The site on this polynucleotide kinase from Methylobacteriaceae posed a mixed chemical problem. Aromatic side chains lay among acidic loops and basic helical residues, so a binder had to cover nonpolar surface while accommodating charges of both signs. The starting point was a helical minibinder of 66 residues.

Target sequence: MTPILFLDVDGVLNCKRTFTERGEPLWRVDADKVGLLNEVAKRTGCRVVVSSTWRKGKDRGPEGCRAILRARGVRVPFARVWRTPNSRDGIRGGEIAEWLLRHGSPSYAIVDDDSDMLPEQMPRFVKTTFEQGLTREHADRLIALLSASRSPKSQDTQGGDE

Starting binder: MRDMLRFMRDMAKNLAEKHPEFEDVYQKMRELDERARDGMTDDEEEELHRLIDELFELMRKVREQQ

The predicted pose of the binder on its target:
Amino acid sequence: MTPILFLDVDGVLNCKRTFTERGEPLWRVDADKVGLLNEVAKRTGCRVVVSSTWRKGKDRGPEGCRAILRARGVRVPFARVWRTPNSRDGIRGGEIAEWLLRHGSPSYAIVDDDSDMLPEQMPRFVKTTFEQGLTREHADRLIALLSASRSPKSQDTQGGDE
Amino acid sequence: MRDMLRFMRDMAKNLAEKHPEFEDVYQKMRELDERARDGMTDDEEEELHRLIDELFELMRKVREQQ
């Protein structure tokens, strides 16, 4: 079963420094952070599901979330159902849980700068900050989580497997 | 999102001190931050996204007029 990375954009692929330069729209992303994301996907074979507010726009076309991310260098494969649903209460963790339930509860990780996750999701959650966004340390954590979640025996040796 | 909201609110505040066009978007961001003190709902994140778009469109217009 293909592991899933639930991807936020704001505070992950961008950060405070991204927005201190004039003239760039909200969807601006940092190339170094995109490189880290691409490495996570390459090393783990994960697919991305977008959990960001970015997901609420157009599904297709050049103004759609995926097209913008692709144009900015994102090379990770998206899942077939590439975005989390909109939930009644708007809680990010609940939307992620609904996606997981509907799609066979695959192994997963979450990267997000907010802490609006369910308690059972916290061991799978890599929290970034808006100050820095995605860092090498976060990417290494994601690789470890997405690699070690494939079987119960692998989970038993998770700390040693990398 | 809350750190992003606070950063954008403060940017809008600083801009409004020099350019009154930014006052309305600053006030909307300030009010959003007050409503979202216990965390942002999905609708509040969408509102922030629209306000950031508005802020950057205003910044572009002001820059082009200089």
């Amino acid at each position: 079963m293909t592991p899933i990375l639930f991807l936020d954009v704001d505070g992950v692929l961008n950060c405070k420094r991204t927005f201190t330069e004039r003239g760039e729209p909200l969807w601006r992303v940092d190339a170094d952070k995109v490189g880290l994301l691409n490495e996570v996907a390459k090393r783990t074979g994960c697919r991305v599901v977008v959990s960001s507010t970015w997901r609420k726009g157009k599904d297709r076309g050049p103004e759609g979330c995926r097209a913008i991310l692709r144009a900015r260098g994102v090379r990770v494969p998206f899942a077939r159902v590439w975005r989390t649903p909109n939930s009644r209460d708007g809680i990010r963790g609940g939307e992620i849980a609904e996606w997981l339930l509907r799609h066979g509860s695959p192994s997963y990780a979450i990267v997000d700068d907010d802490s609006d996750m369910l308690p059972e999701q916290m061991p799978r959650f890599v929290k970034t900050t808006f100050e820095q966004g995605l860092t090498r340390e976060h990417a290494d954590r994601l690789i470890a989580l997405l690699s070690a979640s494939r079987s119960p025996k692998s989970q038993d040796t998770q700390g040693g497997d990398e | 999102m809350r750190d992003m909201l606070r950063f954008m609110r403060d940017m809008a505040k600083n801009l409004a001190e020099k350019h009154p066009e930014f006052e309305d978007v600053y006030q909307k961001m300030r009010e959003l931050d007050e409503r979202a003190r216990d965390g942002m709902t999905d609708d509040e994140e969408e509102e922030l996204h629209r306000l950031i778009d508005e802020l950057f469109e205003l910044m572009r217009k002001v820059r082009e007029q200089q």

All structures and outcomes here were computed predictions, untested by experiment. Each variant was compared with the parent sequence, meaning the best design up to that point.

## Variant 1: Arg60Lys

Binder Arg60, in helix 3, only grazed target Pro25. Replacing it with lysine left the predicted stability about the same. Lys60 found no lasting partner, suggesting that this position contributed little, and the parent sequence was kept.

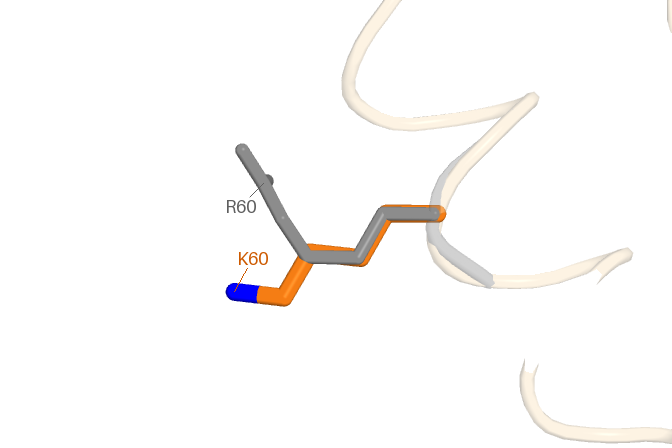
Arg60Lys, with the old binder laid onto the new pose, the old side chain gray and the new one orange; target residues, blue in other close-ups, are too distant to be drawn. Here and below, any dashes link polar atoms that lie close in one sampled model; only those that persist from model to model count as bonds in the text.

## Variant 2: Met4Leu

Met4, in binder helix 1, lay against target Asp10, Phe19 and Phe130. Leucine there was predicted to destabilize the complex, and no reliable binding pose emerged. Both residues are hydrophobic, so shape was the likelier cause: unbranched methionine can bend into spaces that leucine cannot. Met4 stayed.

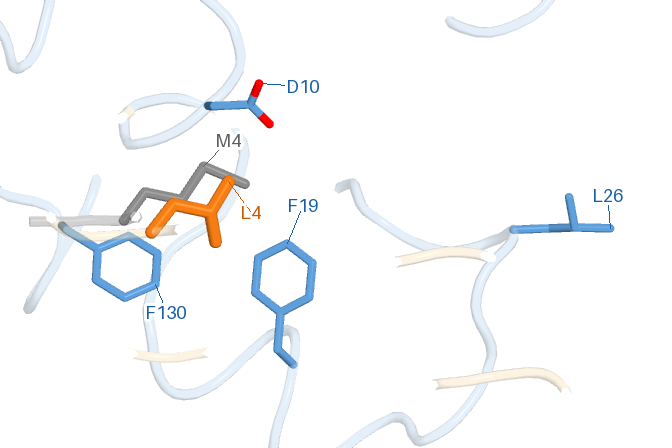
Met4Leu with target Asp10, Phe19, Leu26 and Phe130.

## Variant 3: Phe56Tyr

Binder Phe56, in helix 3, touched target Phe19 and Glu24. Changing it to tyrosine gave a predicted gain, and this variant became the parent sequence.

The ring still met target Phe19, and Tyr56 added a hydrogen bond to the backbone of target Thr20. The hydroxyl probably anchored a ring that already fitted. Elsewhere, binder Asp42 and Glu45 gained packing against target Lys56 and Thr53, respectively, while binder Glu46 lost its salt bridge to target Lys56.

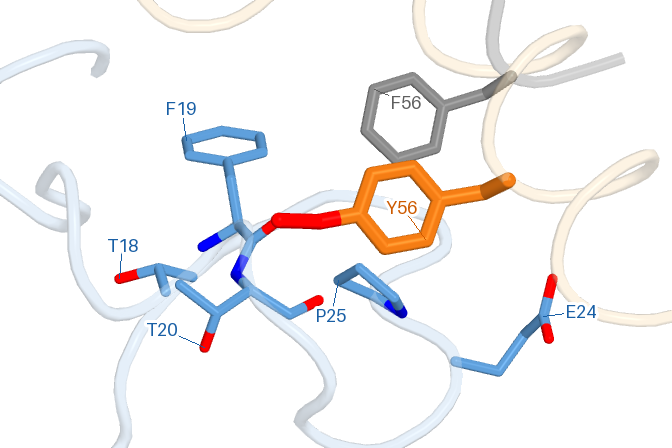
Phe56Tyr beside target Phe19, Thr20 and Glu24.

## Variant 4: His49Leu and Ile52Trp

In binder helix 3, His49 hydrogen-bonded to target Asp10 and Ile52 rested on target Arg28. Substituting leucine and tryptophan, respectively, brought a large predicted loss, and both were discarded.

The binder could no longer be placed with confidence. Leucine may have deprived the aspartate of a polar partner, or tryptophan may have crowded the interface, but neither substitution was tested alone.

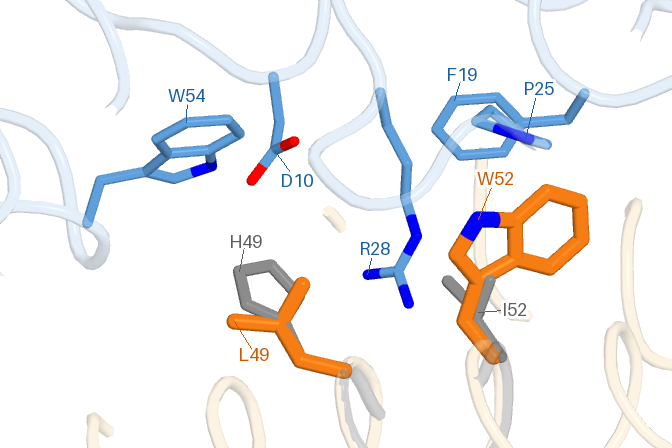
His49Leu and Ile52Trp laid onto the earlier design's pose, with target Asp10, Phe19, Pro25, Arg28 and Trp54.

## Variant 5: Arg2Asn

Arg2, in binder helix 1, had no persistent contact with the target. Asparagine made no appreciable difference to the prediction and was not adopted. Asn2 also lacked a partner, which probably explained the tolerance, although neighbouring binder Asp3 picked up contact with target Phe130.

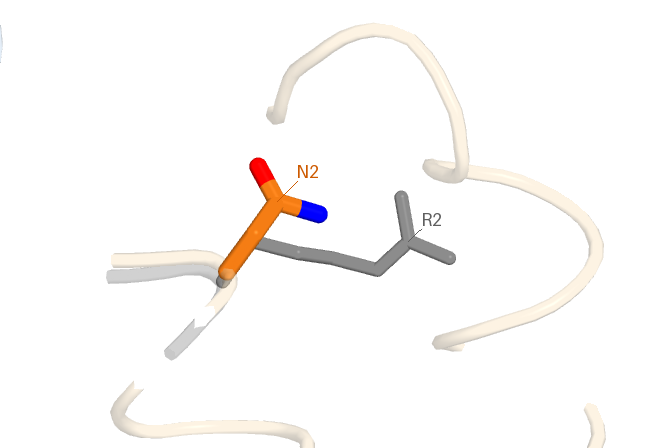
Arg2Asn, with no target residue near enough to be drawn.

## Variant 6: Phe7Ser

Binder Phe7, in helix 1, packed against target Lys16 and Phe130. A change to serine was predicted to destabilize the complex and left the pose uncertain. The small, polar side chain presumably could not cover the lysine's hydrocarbon stem and the target ring, so Phe7 was retained.

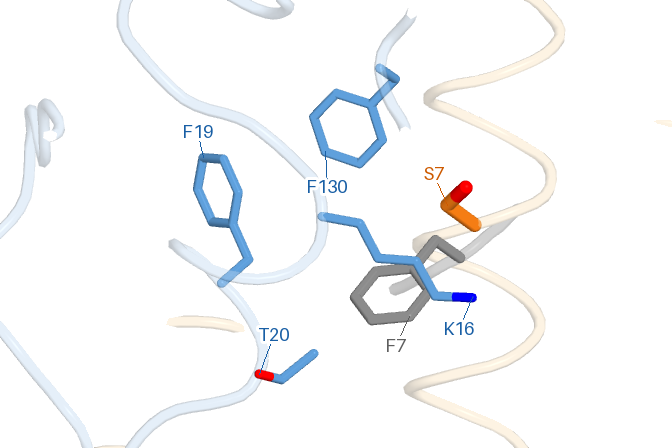
Phe7Ser with target Lys16, Phe19, Thr20 and Phe130.

## Variant 7: Met1Phe

At the binder's N-terminus, Met1 touched target Asp10 and made a backbone hydrogen bond to target Asp114. Phenylalanine in its place was predicted to destabilize the complex severely and was rejected. No dependable pose remained to inspect, but a rigid, nonpolar ring may have been hard to fit among these acidic residues.

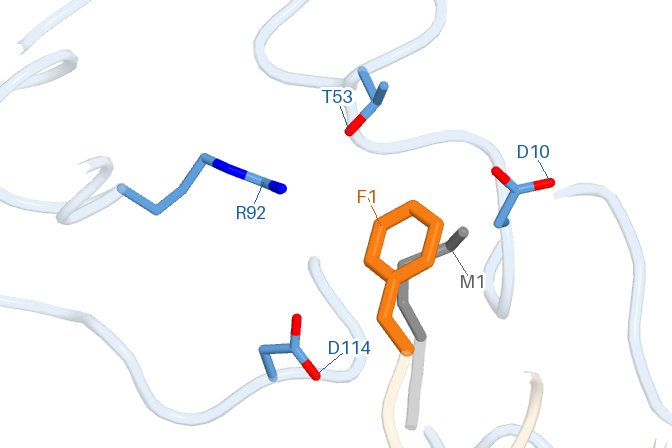
Met1Phe among target Asp10, Thr53, Arg92 and Asp114.

## Variant 8: Phe7Met

Methionine was next to replace binder Phe7, the ring lying against target Lys16 and Phe130. The result was a predicted loss, with no well-defined pose, and the parent sequence stood. Taken with the serine variant, this suggested that hydrophobicity alone was insufficient and that the broad, flat ring mattered.

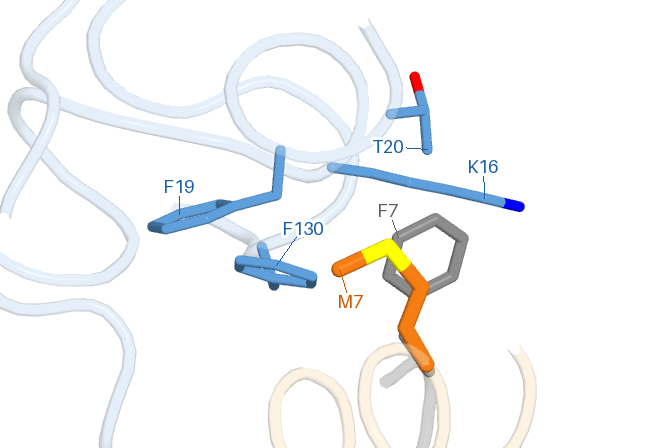
Phe7Met with target Lys16, Phe19, Thr20 and Phe130.

## Variant 9: Met1Gly and Glu45Lys

Binder Met1, which contacted target Asp10 and Asp114, became glycine. Binder Glu45, which packed against and hydrogen-bonded to target Thr53 from helix 3, became lysine. Together they were predicted to stabilize the complex, and both entered the parent sequence.

Gly1 only brushed target Asp113 and Asp114. Lys45 stayed against target Thr53 and formed a salt bridge with target Asp114, despite lying near the like charge of target Arg92. Binder Glu46 also regained its salt bridge to target Lys56. The charge reversal may have suited the acidic loop, and glycine may have relieved crowding, but their contributions could not be separated.

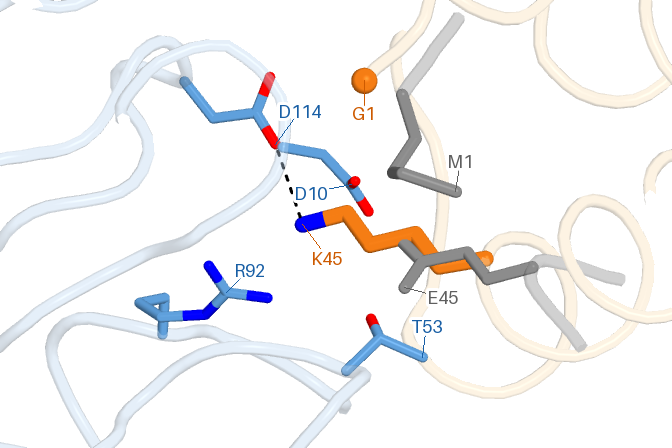
Met1Gly and Glu45Lys with target Asp10, Thr53, Arg92 and Asp114.

## Variant 10: Gly1His

Binder Gly1, in light contact with target Asp113 and Asp114, was changed to histidine. A predicted loss followed, so glycine remained.

His1 hydrogen-bonded to both aspartates and packed against target Asp114, so the contacts did not explain the result. As with phenylalanine, accommodating a ring here may have carried a cost. Additional hydrogen bonds need not improve a design.

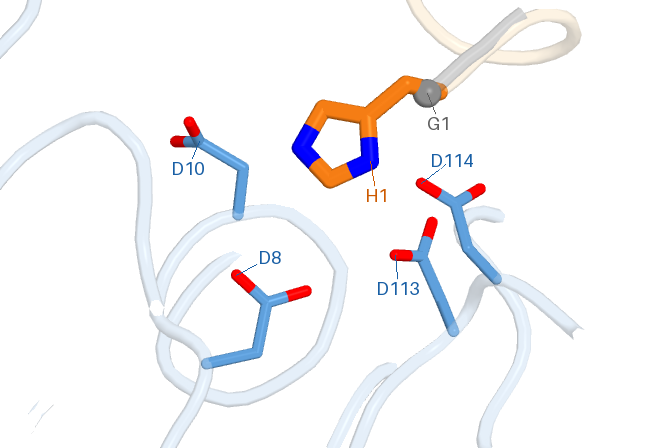
Gly1His with target Asp8, Asp10, Asp113 and Asp114.

## Variant 11: Asp53Gln

Asp53, in binder helix 3, leaned on target Leu26. Glutamine was predicted to destabilize the complex and was not carried forward.

Gln53 kept that contact, but others changed. Binder Tyr56 traded target Gly23 for Pro25, binder Glu46 gained contact with target Thr53, and binder Arg63 lost a hydrogen bond to the backbone of target Arg22. The longer, neutral side chain may have altered how the helix sat against the target loop.

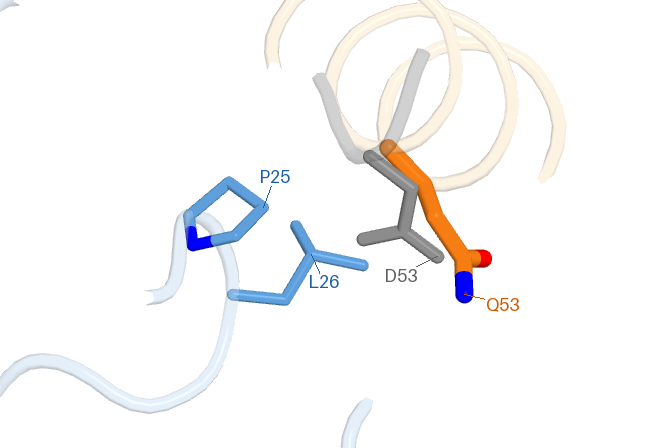
Asp53Gln beside target Pro25 and Leu26.

## Variant 12: Tyr56Arg

Binder Tyr56 now touched target Phe19, Gly23 and Arg28, besides hydrogen-bonding to the backbone of target Thr20. Arginine produced a large predicted loss and was dropped.

The pose shifted, placing Arg56 against target Leu26 and Trp27. Binder Met11 lost contact with target Thr20 and Glu21, and binder Asp42 no longer packed against target Lys56. Removing the ring and introducing a positive charge near target Arg28 probably both contributed.

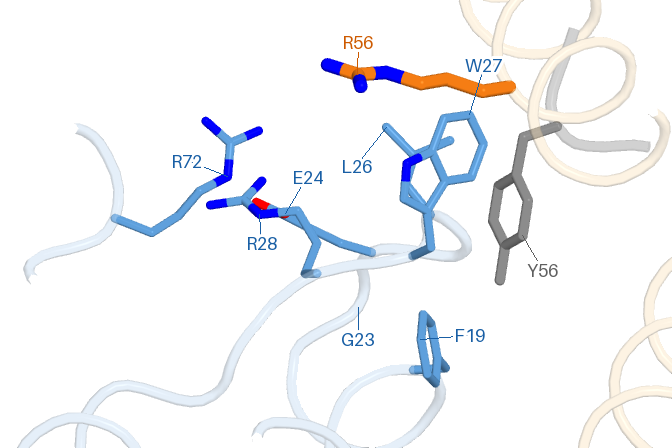
Tyr56Arg with target Phe19, Gly23, Leu26, Trp27 and Arg28.

## Variant 13: Arg2Gln

Binder Arg2, still without a steady partner, was replaced by glutamine. The substitution was predicted to be neutral, and arginine was kept. Binder Tyr56 gained contact with target Pro25, but Gln2 itself stayed unengaged, as expected of a position outside the interface.

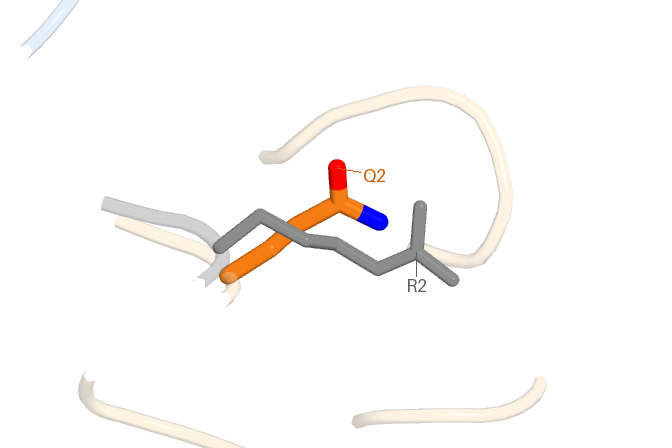
Arg2Gln, with no target residue in drawing range.

## Variant 14: Tyr56Ile

Isoleucine replaced binder Tyr56 at its contacts with target Phe19, Thr20, Gly23 and Arg28. This was predicted to destabilize the complex, leaving the parent sequence unchanged.

Ile56 still reached target Phe19 and Arg28 but made no hydrogen bond. Binder Met11 and Asp42 lost the same packing as in the arginine variant. A shorter, branched side chain apparently supplied only part of what tyrosine offered.

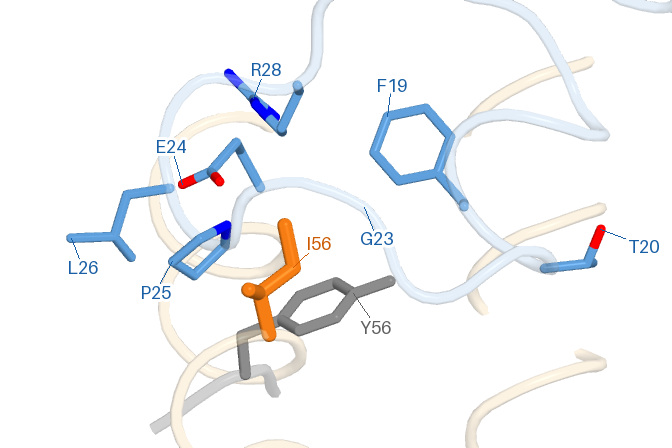
Tyr56Ile with target Phe19, Thr20, Gly23 and Arg28.

## Variant 15: Arg2His

Histidine was also tried in place of binder Arg2, which held no stable target contact. Neither a gain nor a loss was predicted, and the substitution was set aside. His2 made no lasting contact, while binder Tyr56 again met target Pro25. Side-chain identity at binder position 2 seemed to matter little.

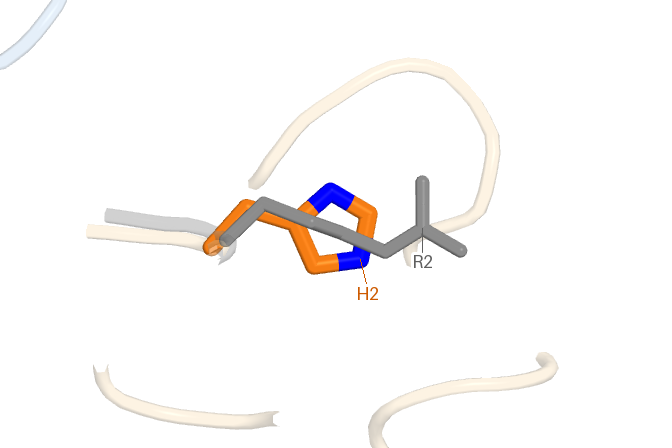
Arg2His, with no target residue close enough to appear.

## Variant 16: Tyr56Phe

Returning binder Tyr56 to phenylalanine removed the hydroxyl from a residue that contacted target Phe19, Gly23, Arg28 and the Thr20 backbone. The reversion gave a predicted loss, so tyrosine stayed.

Phe56 packed against target Phe19, Gly23, Glu24 and Pro25, without the hydrogen bond. Binder Phe7 gained contact with target Thr20, but binder Met11 lost target Thr20 and Glu21, and binder Met59 lost target Glu21. Tyrosine had now been preferred in two sequence backgrounds, strengthening the inference that its hydroxyl helped hold this loop.

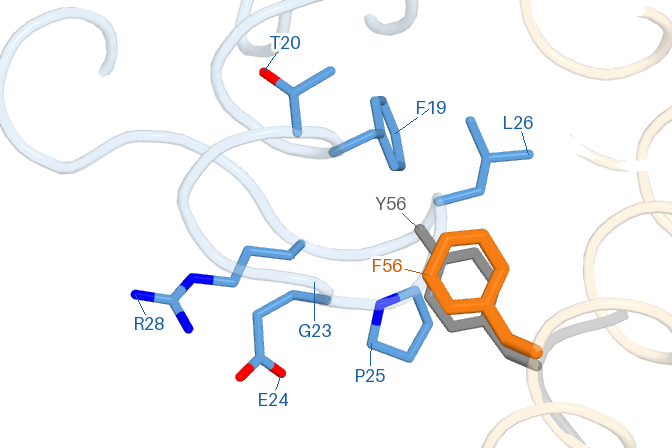
Tyr56Phe with target Phe19, Thr20, Gly23, Glu24 and Pro25.

## Variant 17: Gly39Pro

Gly39, in the binder loop before helix 3, made no sustained contact with the target. Proline there was predicted to stabilize the complex greatly and joined the parent sequence.

Pro39 packed against target Asp114 and Asp116. Binder Arg37 gained hydrogen bonds to the backbone of target Asp89 and Gly90, and the backbone of binder Gly1 bonded to target Asp114. In exchange, binder Glu46 lost its salt bridge to target Lys56, and binder His49 left target Trp54. Proline restricts the backbone far more than glycine, so it may have held the loop in a suitable shape while adding contact surface.

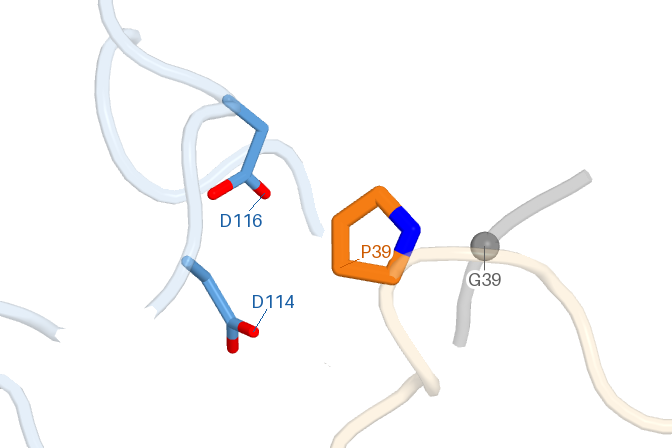
Gly39Pro beside target Asp114 and Asp116.

## Variant 18: Arg37Pro

In the same binder loop, Arg37 hydrogen-bonded to the backbone of target Asp89 and Gly90. Proline at this position brought a predicted loss and was not kept.

Pro37 had no steady partner, and the backbone hydrogen bond of binder Gly1 moved from target Asp114 to Asp113. Proline cannot donate hydrogen bonds, and any stiffening probably failed to compensate for those lost.

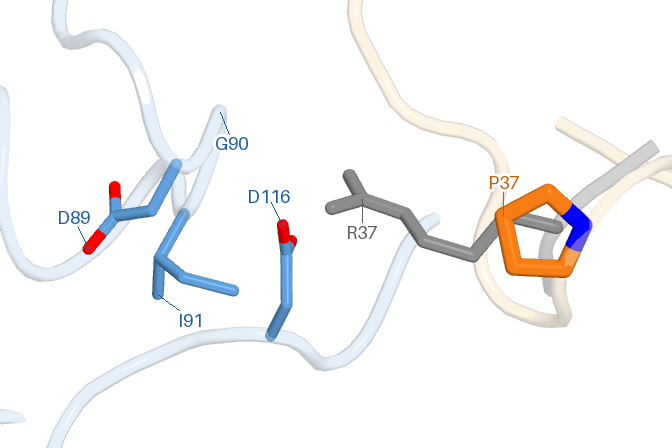
Arg37Pro with target Asp89, Gly90, Ile91 and Asp116.

## The resulting design

Variant 17 was the best design overall. It carried Met1Gly, Gly39Pro, Glu45Lys and Phe56Tyr, for a large predicted gain over the start.

Final binder: GRDMLRFMRDMAKNLAEKHPEFEDVYQKMRELDERARDPMTDDEKEELHRLIDELYELMRKVREQQ

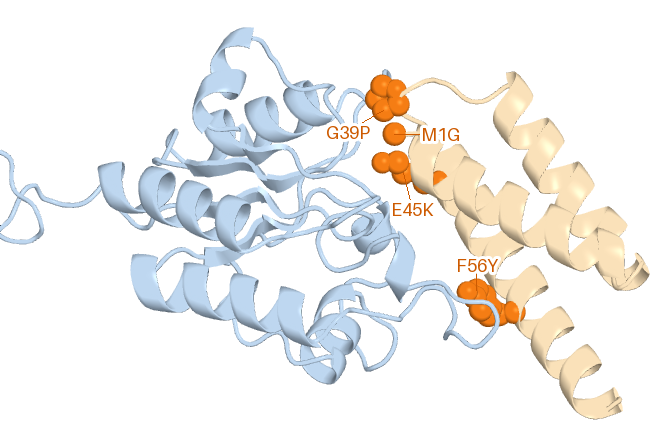
The whole final complex, with the target pale blue, the binder pale orange and the side chains that differ from the start as orange spheres.

## What the predictions favored

Around target Phe19 and Phe130, the predictions favored a flexible methionine at binder position 4 and an aromatic ring at position 7. At binder position 56 they favored tyrosine, which combined ring packing with a hydrogen bond to the backbone of target Thr20.

The charged part of the site was best served by proline at binder position 39 and a hydrogen-bonding arginine at 37. Binder Gly1 and Lys45, both next to target Asp114, were favored as a pair. In the final model, binder Asp42 formed salt bridges with target Arg55, Lys56 and Arg92, and binder His49 hydrogen-bonded to target Asp10, although neither was varied alone.

Binder positions 2 and 60 tolerated the substitutions tried. The predictions argued against rings at binder position 1, leucine at 4, removal of the ring at 7, proline at 37, glutamine at 53, the combination of Leu49 and Trp52, and loss of either the ring or the hydroxyl at 56.